# Designing a nanobody against ResA

The starting design is a nanobody that sits on the thiol-disulfide oxidoreductase ResA from Planctomycetes bacterium Poly30, mainly through its CDR3 loop.

Target sequence: MLPAAGRTVLVDTRGKSHDINATLASGKQVAFVFWQPWCTSCKAEAPVASQAATRFSSELEVIGVVSGPEGSVDEDAMKEALFSWGMTYPSIRDTSMELTNGLGIEGAPTIVIVNPDGSIAYNAHVAPEEWGHRTTQ

Starting nanobody: EVQLVESGGGLVQPGGSLRLSCTASGMINSNTYMGWYRQAPGNQRELAATISYGGSPHYADSVKGRFTISRDKNTVYLQMNSLKPEDTAVYYCHLFQKGYDGWFRQYWGQGTQVTVSS

Backbone model:
């Protein structure tokens, strides 16, 4: 479940806002792809998530998440990863840890897919075999 | 594993000052980041201040100029000056520790109450 406080407008690393509740209300799933610039497995997963974001764009929104308090992530390394890993989806810098804690995340890679009703369709450390249109996991 | 012990909360008048401290037990290294989050009744826990392992601070806009975070090895301090009623909250010490290949651990203190009331 998303955090109970209802803060579901997330601002990505380029300053663009993403209204998660509006996306869910439209009937789409949201996939949160947790990653870190020091994570080699995350680099390998980025193209897979990007392909899913493109292929299932009518049914799914993909959003990357980099967890950690301000200063804990090397900004140059993060910028390099955003540029070179082939991520076609936006990423959130979760310095407040609100999203990370609300989803119970303890590391990367972690992919959490949220159904339109707010239930968790998927939560694992690798990409699902099948993306989109899941009701529960 | 890491345990966090906070102290220093209490009741003060508006304009007053308090100093919070938090000591981490266990393994602390250069991949360890500490800070303070706060939670007012009915609200989500929010960042107040963090400090990197190298000593670089970061503050929420609501506390800039009034709060100062500092670190001495395993102990982090939050000096809170010019306190306002809206600073009333439970303050939680937070430790974030980077691990291998994208993993991390985080730890939270028990929380200490700060009440600012006239």
């Amino acid at each position: 479940m998303l955090p109970a406080a209802g803060r579901t407008v997330l601002v990505d690393t380029r300053g663009k806002s993403h209204d998660i509740n509006a996306t869910l209300a439209s009937g789409k799933q949201v996939a949160f792809v947790f990653w870190q610039p020091w994570c080699t497995s995350c680099k390998a997963e980025a193209p897979v998530a990007s392909q899913a974001a493109t292929r299932f764009s009518s049914e799914l929104e993909v959003i990357g998440v980099v967890s950690g308090p301000e200063g804990s992530v090397d900004e140059d390394a993060m910028k390099e990863a955003l540029f070179s890993w082939g991520m076609t989806y936006p990423s959130i810098r979760d310095t407040s840890m609100e999203l990370t804690n609300g989803l119970g995340i303890e590391g990367a890679p972690t992919i959490v897919i949220v159904n339109p009703d707010g239930s968790i369709a998927y939560n694992a450390h690798v990409a699902p075999e099948e993306w989109g249109h899941r009701t529960t996991q | 594993e890491v345990q966090l012990v906070e102290s220093g909360g209490g009741l003060v008048q508006p304009g007053g000052s308090l100093r919070l401290s938090c000591t981490a037990s266990g393994m602390i290294n250069s991949n360890t980041y500490m800070g303070w989050y706060r939670q007012a009744p009915g609200n989500q826990r929010e960042l107040a201040a963090t400090i990197s392992y190298g000593g670089s601070p970061h503050y929420a806009d609501s506390v800039k100029g009034r709060f100062t975070i500092s670190r001495d090895k395993n102990t982090v301090y939050l000096q809170m000056n010019s306190l306002k009623p809206e600073d009333t909250a439970v303050y939680y010490c937070h430790l974030f520790q980077k691990g291998y290949d994208g993993w991390f651990r985080q730890y939270w203190g028990q929380g200490t109450q700060v009440t600012v009331s006239s």

Numbering is sequential along each chain, not an antibody scheme. Nothing was assayed: all structures and effects on binding are model predictions.

The binder's Tyr33, Thr50, His58 and Phe96 rest against the target's Gly68–Ser72 loop, while its Trp103 and Phe104 lie along target Glu106 and Gly107. Each step edits the template, the best nanobody so far.

## 1. What happens with glycine in place of both Phe96 and Asp101?

The predicted effect is strongly negative, and no reliable complex emerges. Phe96 covered target Gly68, Pro69, Ser72 and Met97, while Asp101 hydrogen-bonded to target Thr40. Losing either side chain could be responsible.

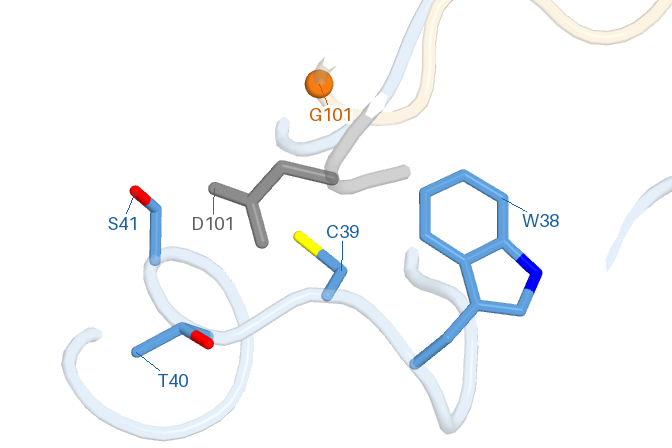
Glycine in place of Asp101 near target Trp38 and Thr40, with the old side chain gray, the new residue orange and the target blue. In every panel, a dashed line is a polar contact in that particular model; the description keeps to bonds found in a majority of the models.

## 2. What about proline in place of Gln97, aspartate in place of Trp103 and isoleucine in place of Gln106?

This variant is far inferior by the score, and its placement is uncertain. Gln97 had no lasting contact, but Trp103 lay against target Glu106, Gly107 and His125, and Gln106 hydrogen-bonded to target Asn101. Aspartate might repel the target's glutamate, though no edit is isolated.

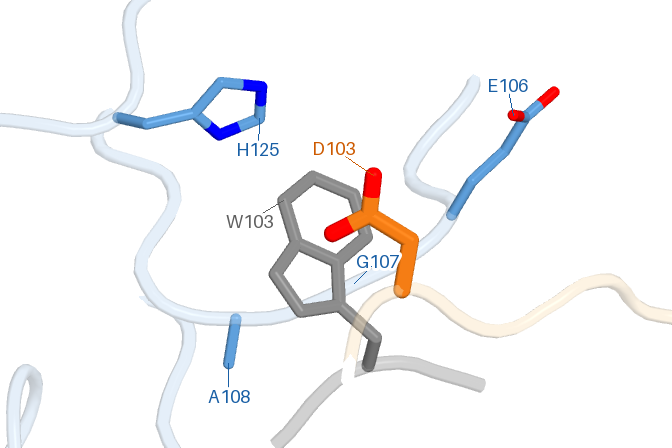
Aspartate in place of Trp103, overlaid on the earlier pose near target Glu106 and His125.

## 3. How does isoleucine in place of Thr50 fare with serine in place of Phe96?

The predicted effect is strongly negative, with no dependable pose. Both original residues touched target Pro69, and small, polar serine is probably a poor cover for that nonpolar ring.

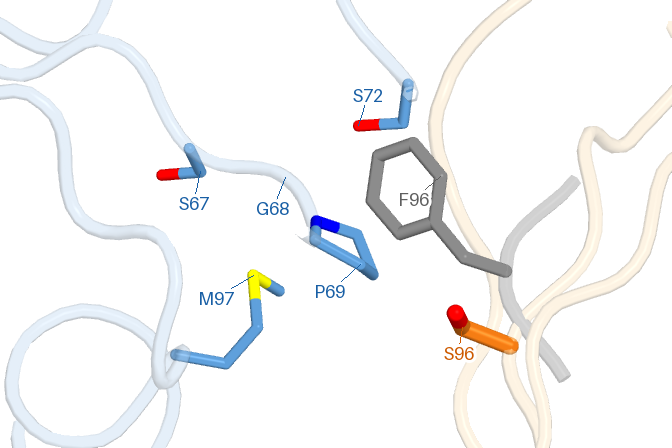
Serine in place of Phe96, near target Pro69 and Met97.

## 4. What does glutamate in place of Phe96 do alone?

It is far inferior by the score, and the model cannot place the binder confidently. Burying a charge against target Pro69 and Met97 is likely costly, which suggests this position needs a hydrophobic side chain.

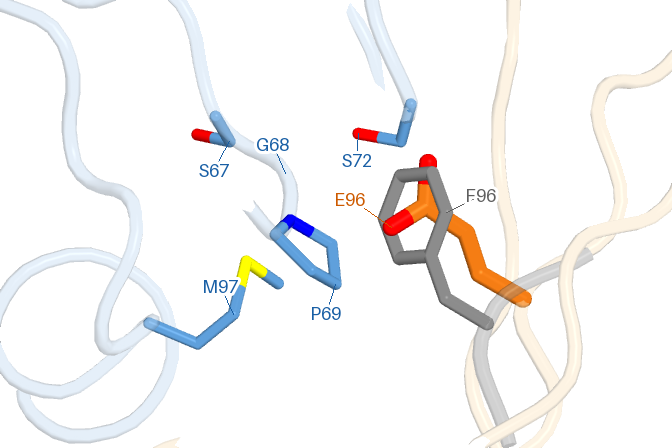
Glutamate in place of Phe96, near target Gly68, Pro69 and Met97.

## 5. What follows from tyrosine in place of Phe96 and valine in place of Phe104?

The predicted effect is about neutral, so the template stays. Tyrosine still covers target Gly68, Pro69 and Met97. Valine gives up Phe104's contacts with target Ser67, Met97 and others, but keeps the backbone hydrogen bond to target Glu106, which may help explain the tolerance.

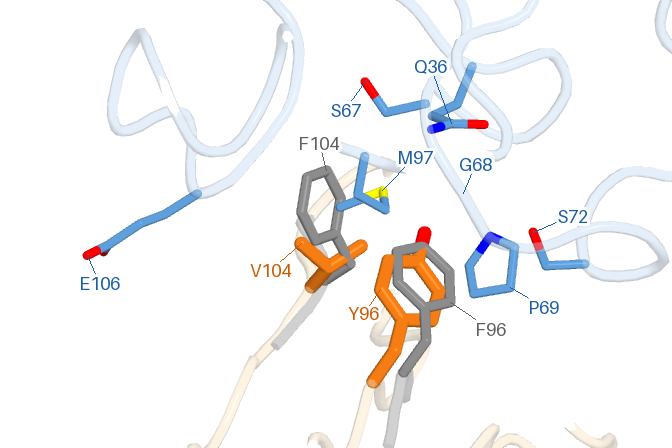
Tyrosine in place of Phe96 and valine in place of Phe104, near target Pro69, Met97 and Glu106.

## 6. What about isoleucine in place of Thr50, tryptophan in place of Phe96 and tyrosine in place of Lys98?

The combination is far inferior by the score and yields no trustworthy pose. Lys98 had touched target Trp38 and hydrogen-bonded to the backbone of target Ser72. Losing that bond, or crowding target Pro69 with larger residues, could explain the result.

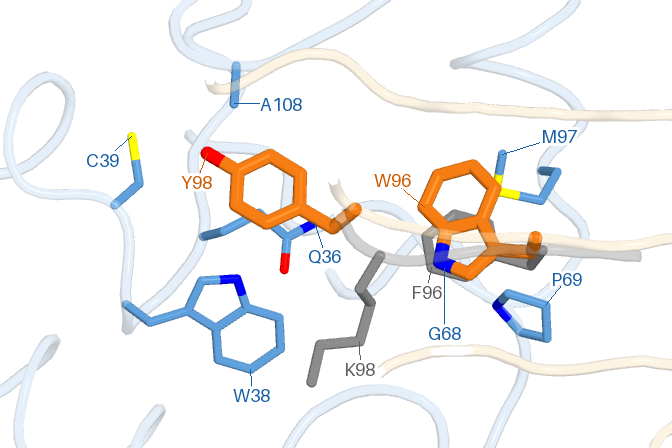
Tryptophan in place of Phe96 and tyrosine in place of Lys98, near target Trp38, Pro69 and Met97.

## 7. How do phenylalanine in place of Tyr33, glycine in place of Ser56 and proline in place of Tyr100 fare?

The predicted effect is positive, and all three edits enter the template. Phe33 keeps tyrosine's contacts with target Gly71 and Ser72 and adds Pro69, a natural partner for a nonpolar ring. Position 56 stays out of contact and position 100 still only grazes target Trp38, though either could affect loop shape.

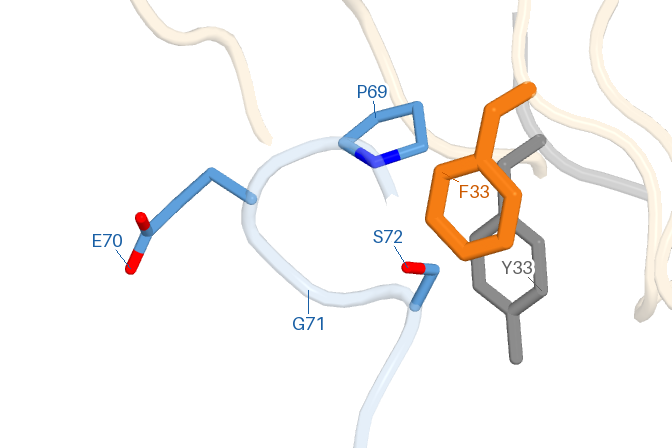
Phenylalanine in place of Tyr33, beside target Pro69, Gly71 and Ser72.

## 8. What comes of leucine in place of Thr50 and phenylalanine in place of Lys98?

The pair is far inferior by the score. Leucine still touches target Pro69, and phenylalanine adds target Gln36 and Val73. However, the hydrogen bond to target Ser72 disappears, as does one from binder Asp101 to target Thr40. Extra packing apparently cannot replace these polar links.

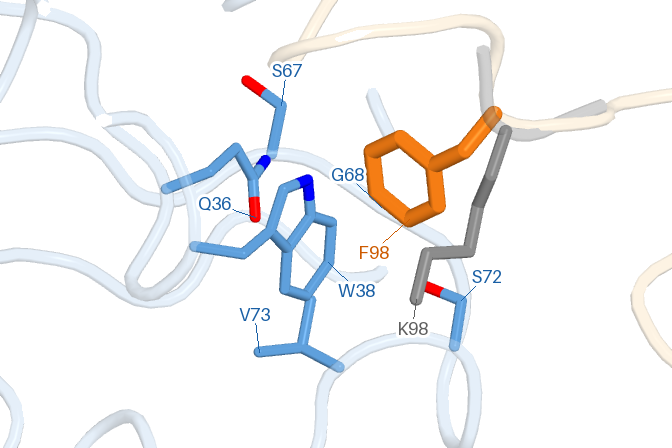
Phenylalanine in place of Lys98, near target Gln36, Trp38, Ser72 and Val73.

## 9. What does phenylalanine in place of Gly102 do?

Its predicted effect is negative. Glycine made a backbone hydrogen bond with target Ala108, whereas phenylalanine merely brushes target Trp38, Ser41 and Ala108. Glycine's small size or flexibility probably allows the close approach.

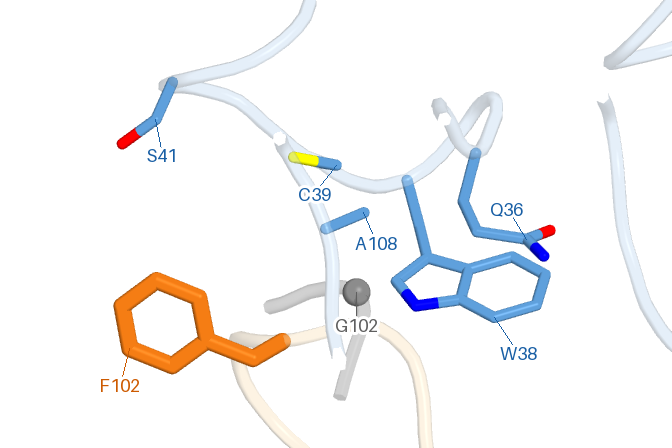
Phenylalanine in place of Gly102, near target Trp38, Ser41 and Ala108.

## 10. What happens with serine in place of Gly54 and isoleucine in place of Phe96?

The design is superior by the score and becomes the template. Position 54 makes no lasting contact either way. Isoleucine keeps target Pro69 and Met97 but releases Gly68, and the binder shifts.

Binder Trp103 gains target Gln36, Ser67 and Ile105, while binder Lys98 loses packing and binder Asp101 loses its bond to the backbone of target Thr40. The smaller hydrophobic residue may let CDR3 settle differently, although serine could contribute.

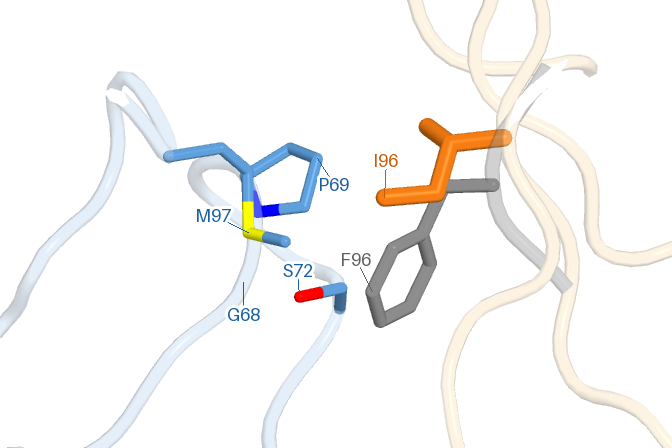
Isoleucine in place of Phe96, near target Pro69 and Met97.

## 11. What about tyrosine in place of Phe33, with leucine in place of both Gly102 and Phe104?

The predicted effect is strongly negative, leaving no credible pose. Phe33 and Phe104 both lay against the target loop around Ser72, while Gly102 only skimmed target Trp38. Tyrosine was accommodated earlier, so the leucines seem likelier causes.

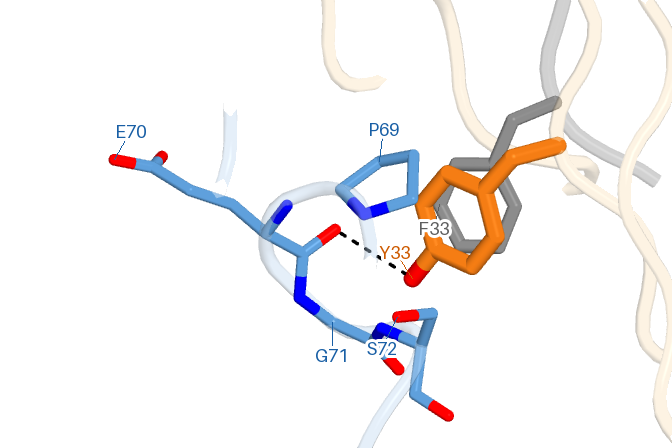
Tyrosine in place of Phe33, near target Pro69, Gly71 and Ser72.

## 12. How do isoleucine in place of Phe104 and tyrosine in place of Gln106 fare?

They are far inferior by the score, and the binder sits differently. Position 104 leaves target Ser67, Gly68, Ser72 and Met97 for Gln36, Trp38, Cys39 and Ala108. Position 106 trades its hydrogen bond to target Asn101 for bonds to Gln36 and Glu106. The new contacts apparently do not make up for the old.

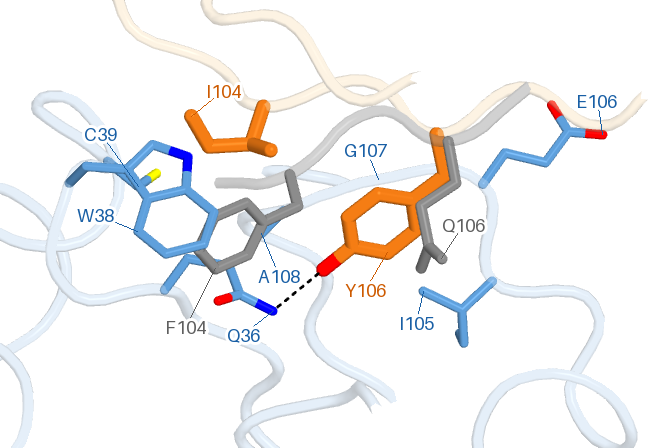
Isoleucine in place of Phe104 and tyrosine in place of Gln106 near target Gln36, Trp38 and Glu106, with the old binder overlaid on the new pose.

## 13. What follows from threonine in place of Ile96 and proline in place of Trp103?

The predicted effect is strongly negative, and the pose is unresolved. Threonine brings polarity to target Pro69 and Met97, and proline can hardly cover tryptophan's broad patch of target Gln36, Ser67 and Ile105–Ala108. Either could be to blame.

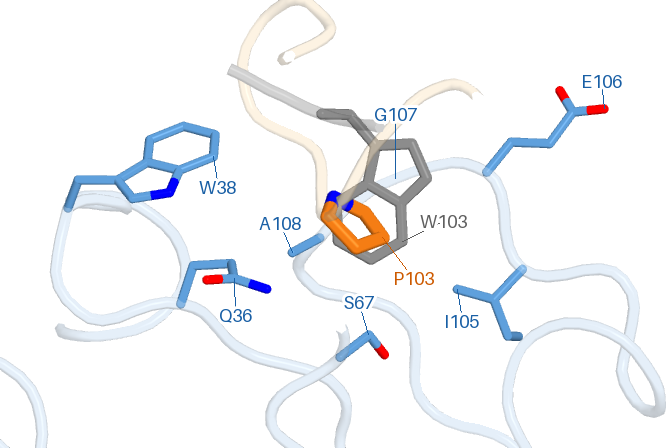
Proline in place of Trp103, near target Gln36, Ser67 and Ile105–Ala108.

## 14. What does glutamate in place of Phe33 do?

It is far inferior by the score, despite touching the same target Pro69, Gly71 and Ser72. Binder Lys98 loses its hydrogen bond, and binder Trp103 leaves target Gln36 and Ser67 while gaining His125. An acid near target Glu70 may unsettle the fit.

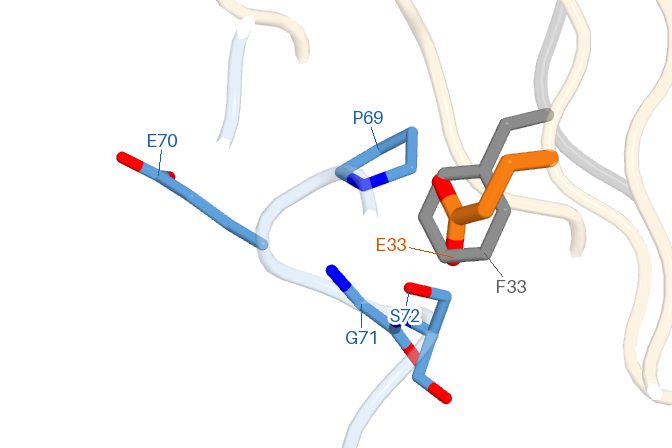
Glutamate in place of Phe33, beside target Pro69–Ser72.

## 15. What about leucine in place of Ile96, serine in place of Asp101 and tyrosine in place of Phe104?

Together, their predicted effect is strongly negative. Leucine loses target Pro69, tyrosine retains only target Ser67, and position 101 remains marginal. Binder Trp103 also sheds contacts, and binder Glu46 nears the like-charged target Glu98. Thinner packing and repulsion plausibly both matter.

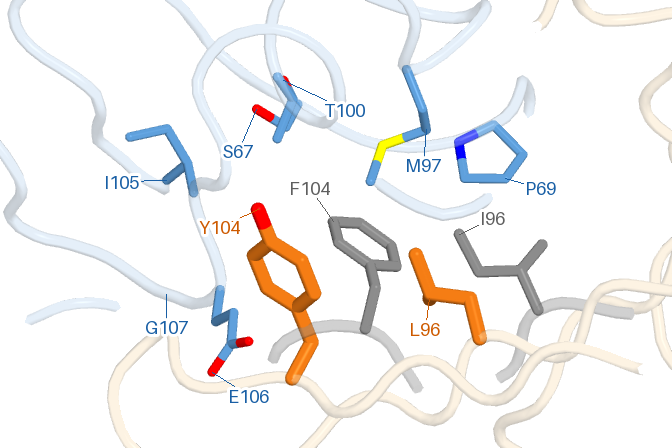
Leucine in place of Ile96 and tyrosine in place of Phe104, near target Ser67, Pro69 and Met97.

## 16. What comes of serine in place of Thr32?

The edit is superior by the score and joins the template. Neither residue touches the target consistently, so contacts do not explain the gain.

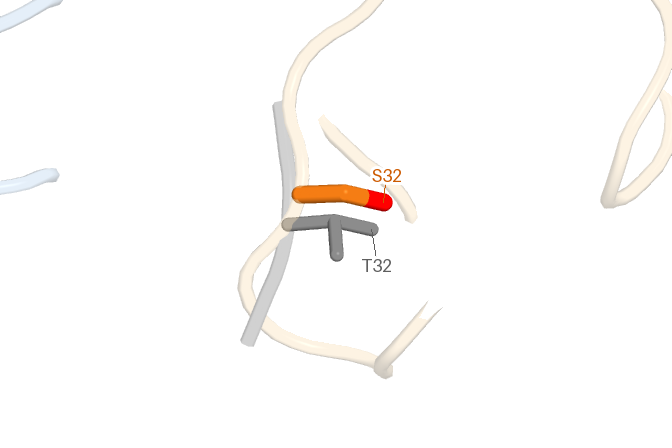
Serine in place of Thr32, with no target residue close enough to draw.

## 17. What does alanine in place of Pro57 do?

The design is about level by the score, and the template keeps proline. This CDR2 position has no stable target contact with either residue.

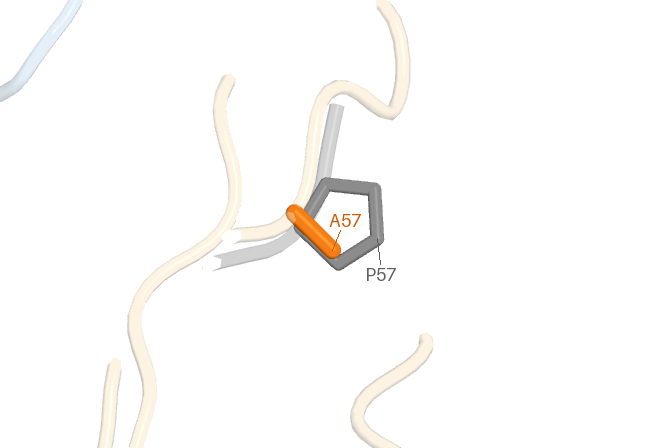
Alanine in place of Pro57, with no target residue close enough to draw.

## What does this target want from a binder?

The best design, from step 16, is far superior to the start by the score and has a confidently predicted interface. It carries Ser32, Phe33, Ser54, Gly56, Ile96 and Pro100.

Final nanobody: EVQLVESGGGLVQPGGSLRLSCTASGMINSNSFMGWYRQAPGNQRELAATISYSGGPHYADSVKGRFTISRDKNTVYLQMNSLKPEDTAVYYCHLIQKGPDGWFRQYWGQGTQVTVSS

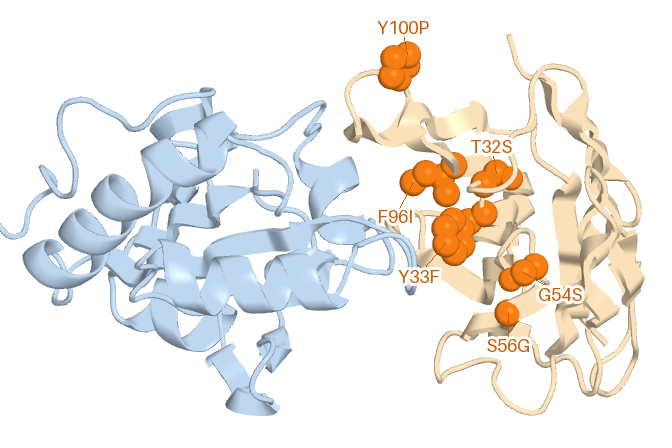
The final complex, with the target pale blue, the binder pale orange and side chains that differ from the start as orange spheres.

The predictions favor hydrophobic cover for target Pro69 and Met97, supplied by binder Phe33, Ile96 and Phe104, although valine at 104 was tolerated alongside Tyr96 in the earlier pose. They also favor the broad ring of binder Trp103 across target Gln36, Ser67 and Ile105–Ala108. Binder Lys98 and Gln106 add hydrogen bonds to target Ser72 and Asn101, while its framework residues Tyr37, Gln44 and Leu47 hold the target around Ala4, Ser96 and Glu98.

The clearest things to avoid, by these predictions, are an acid at binder position 33 or 96 and bulk in place of Gly102. Replacing binder Thr50, Lys98, Trp103 or Gln106 also fared poorly, but only in combinations, so their individual importance is less certain.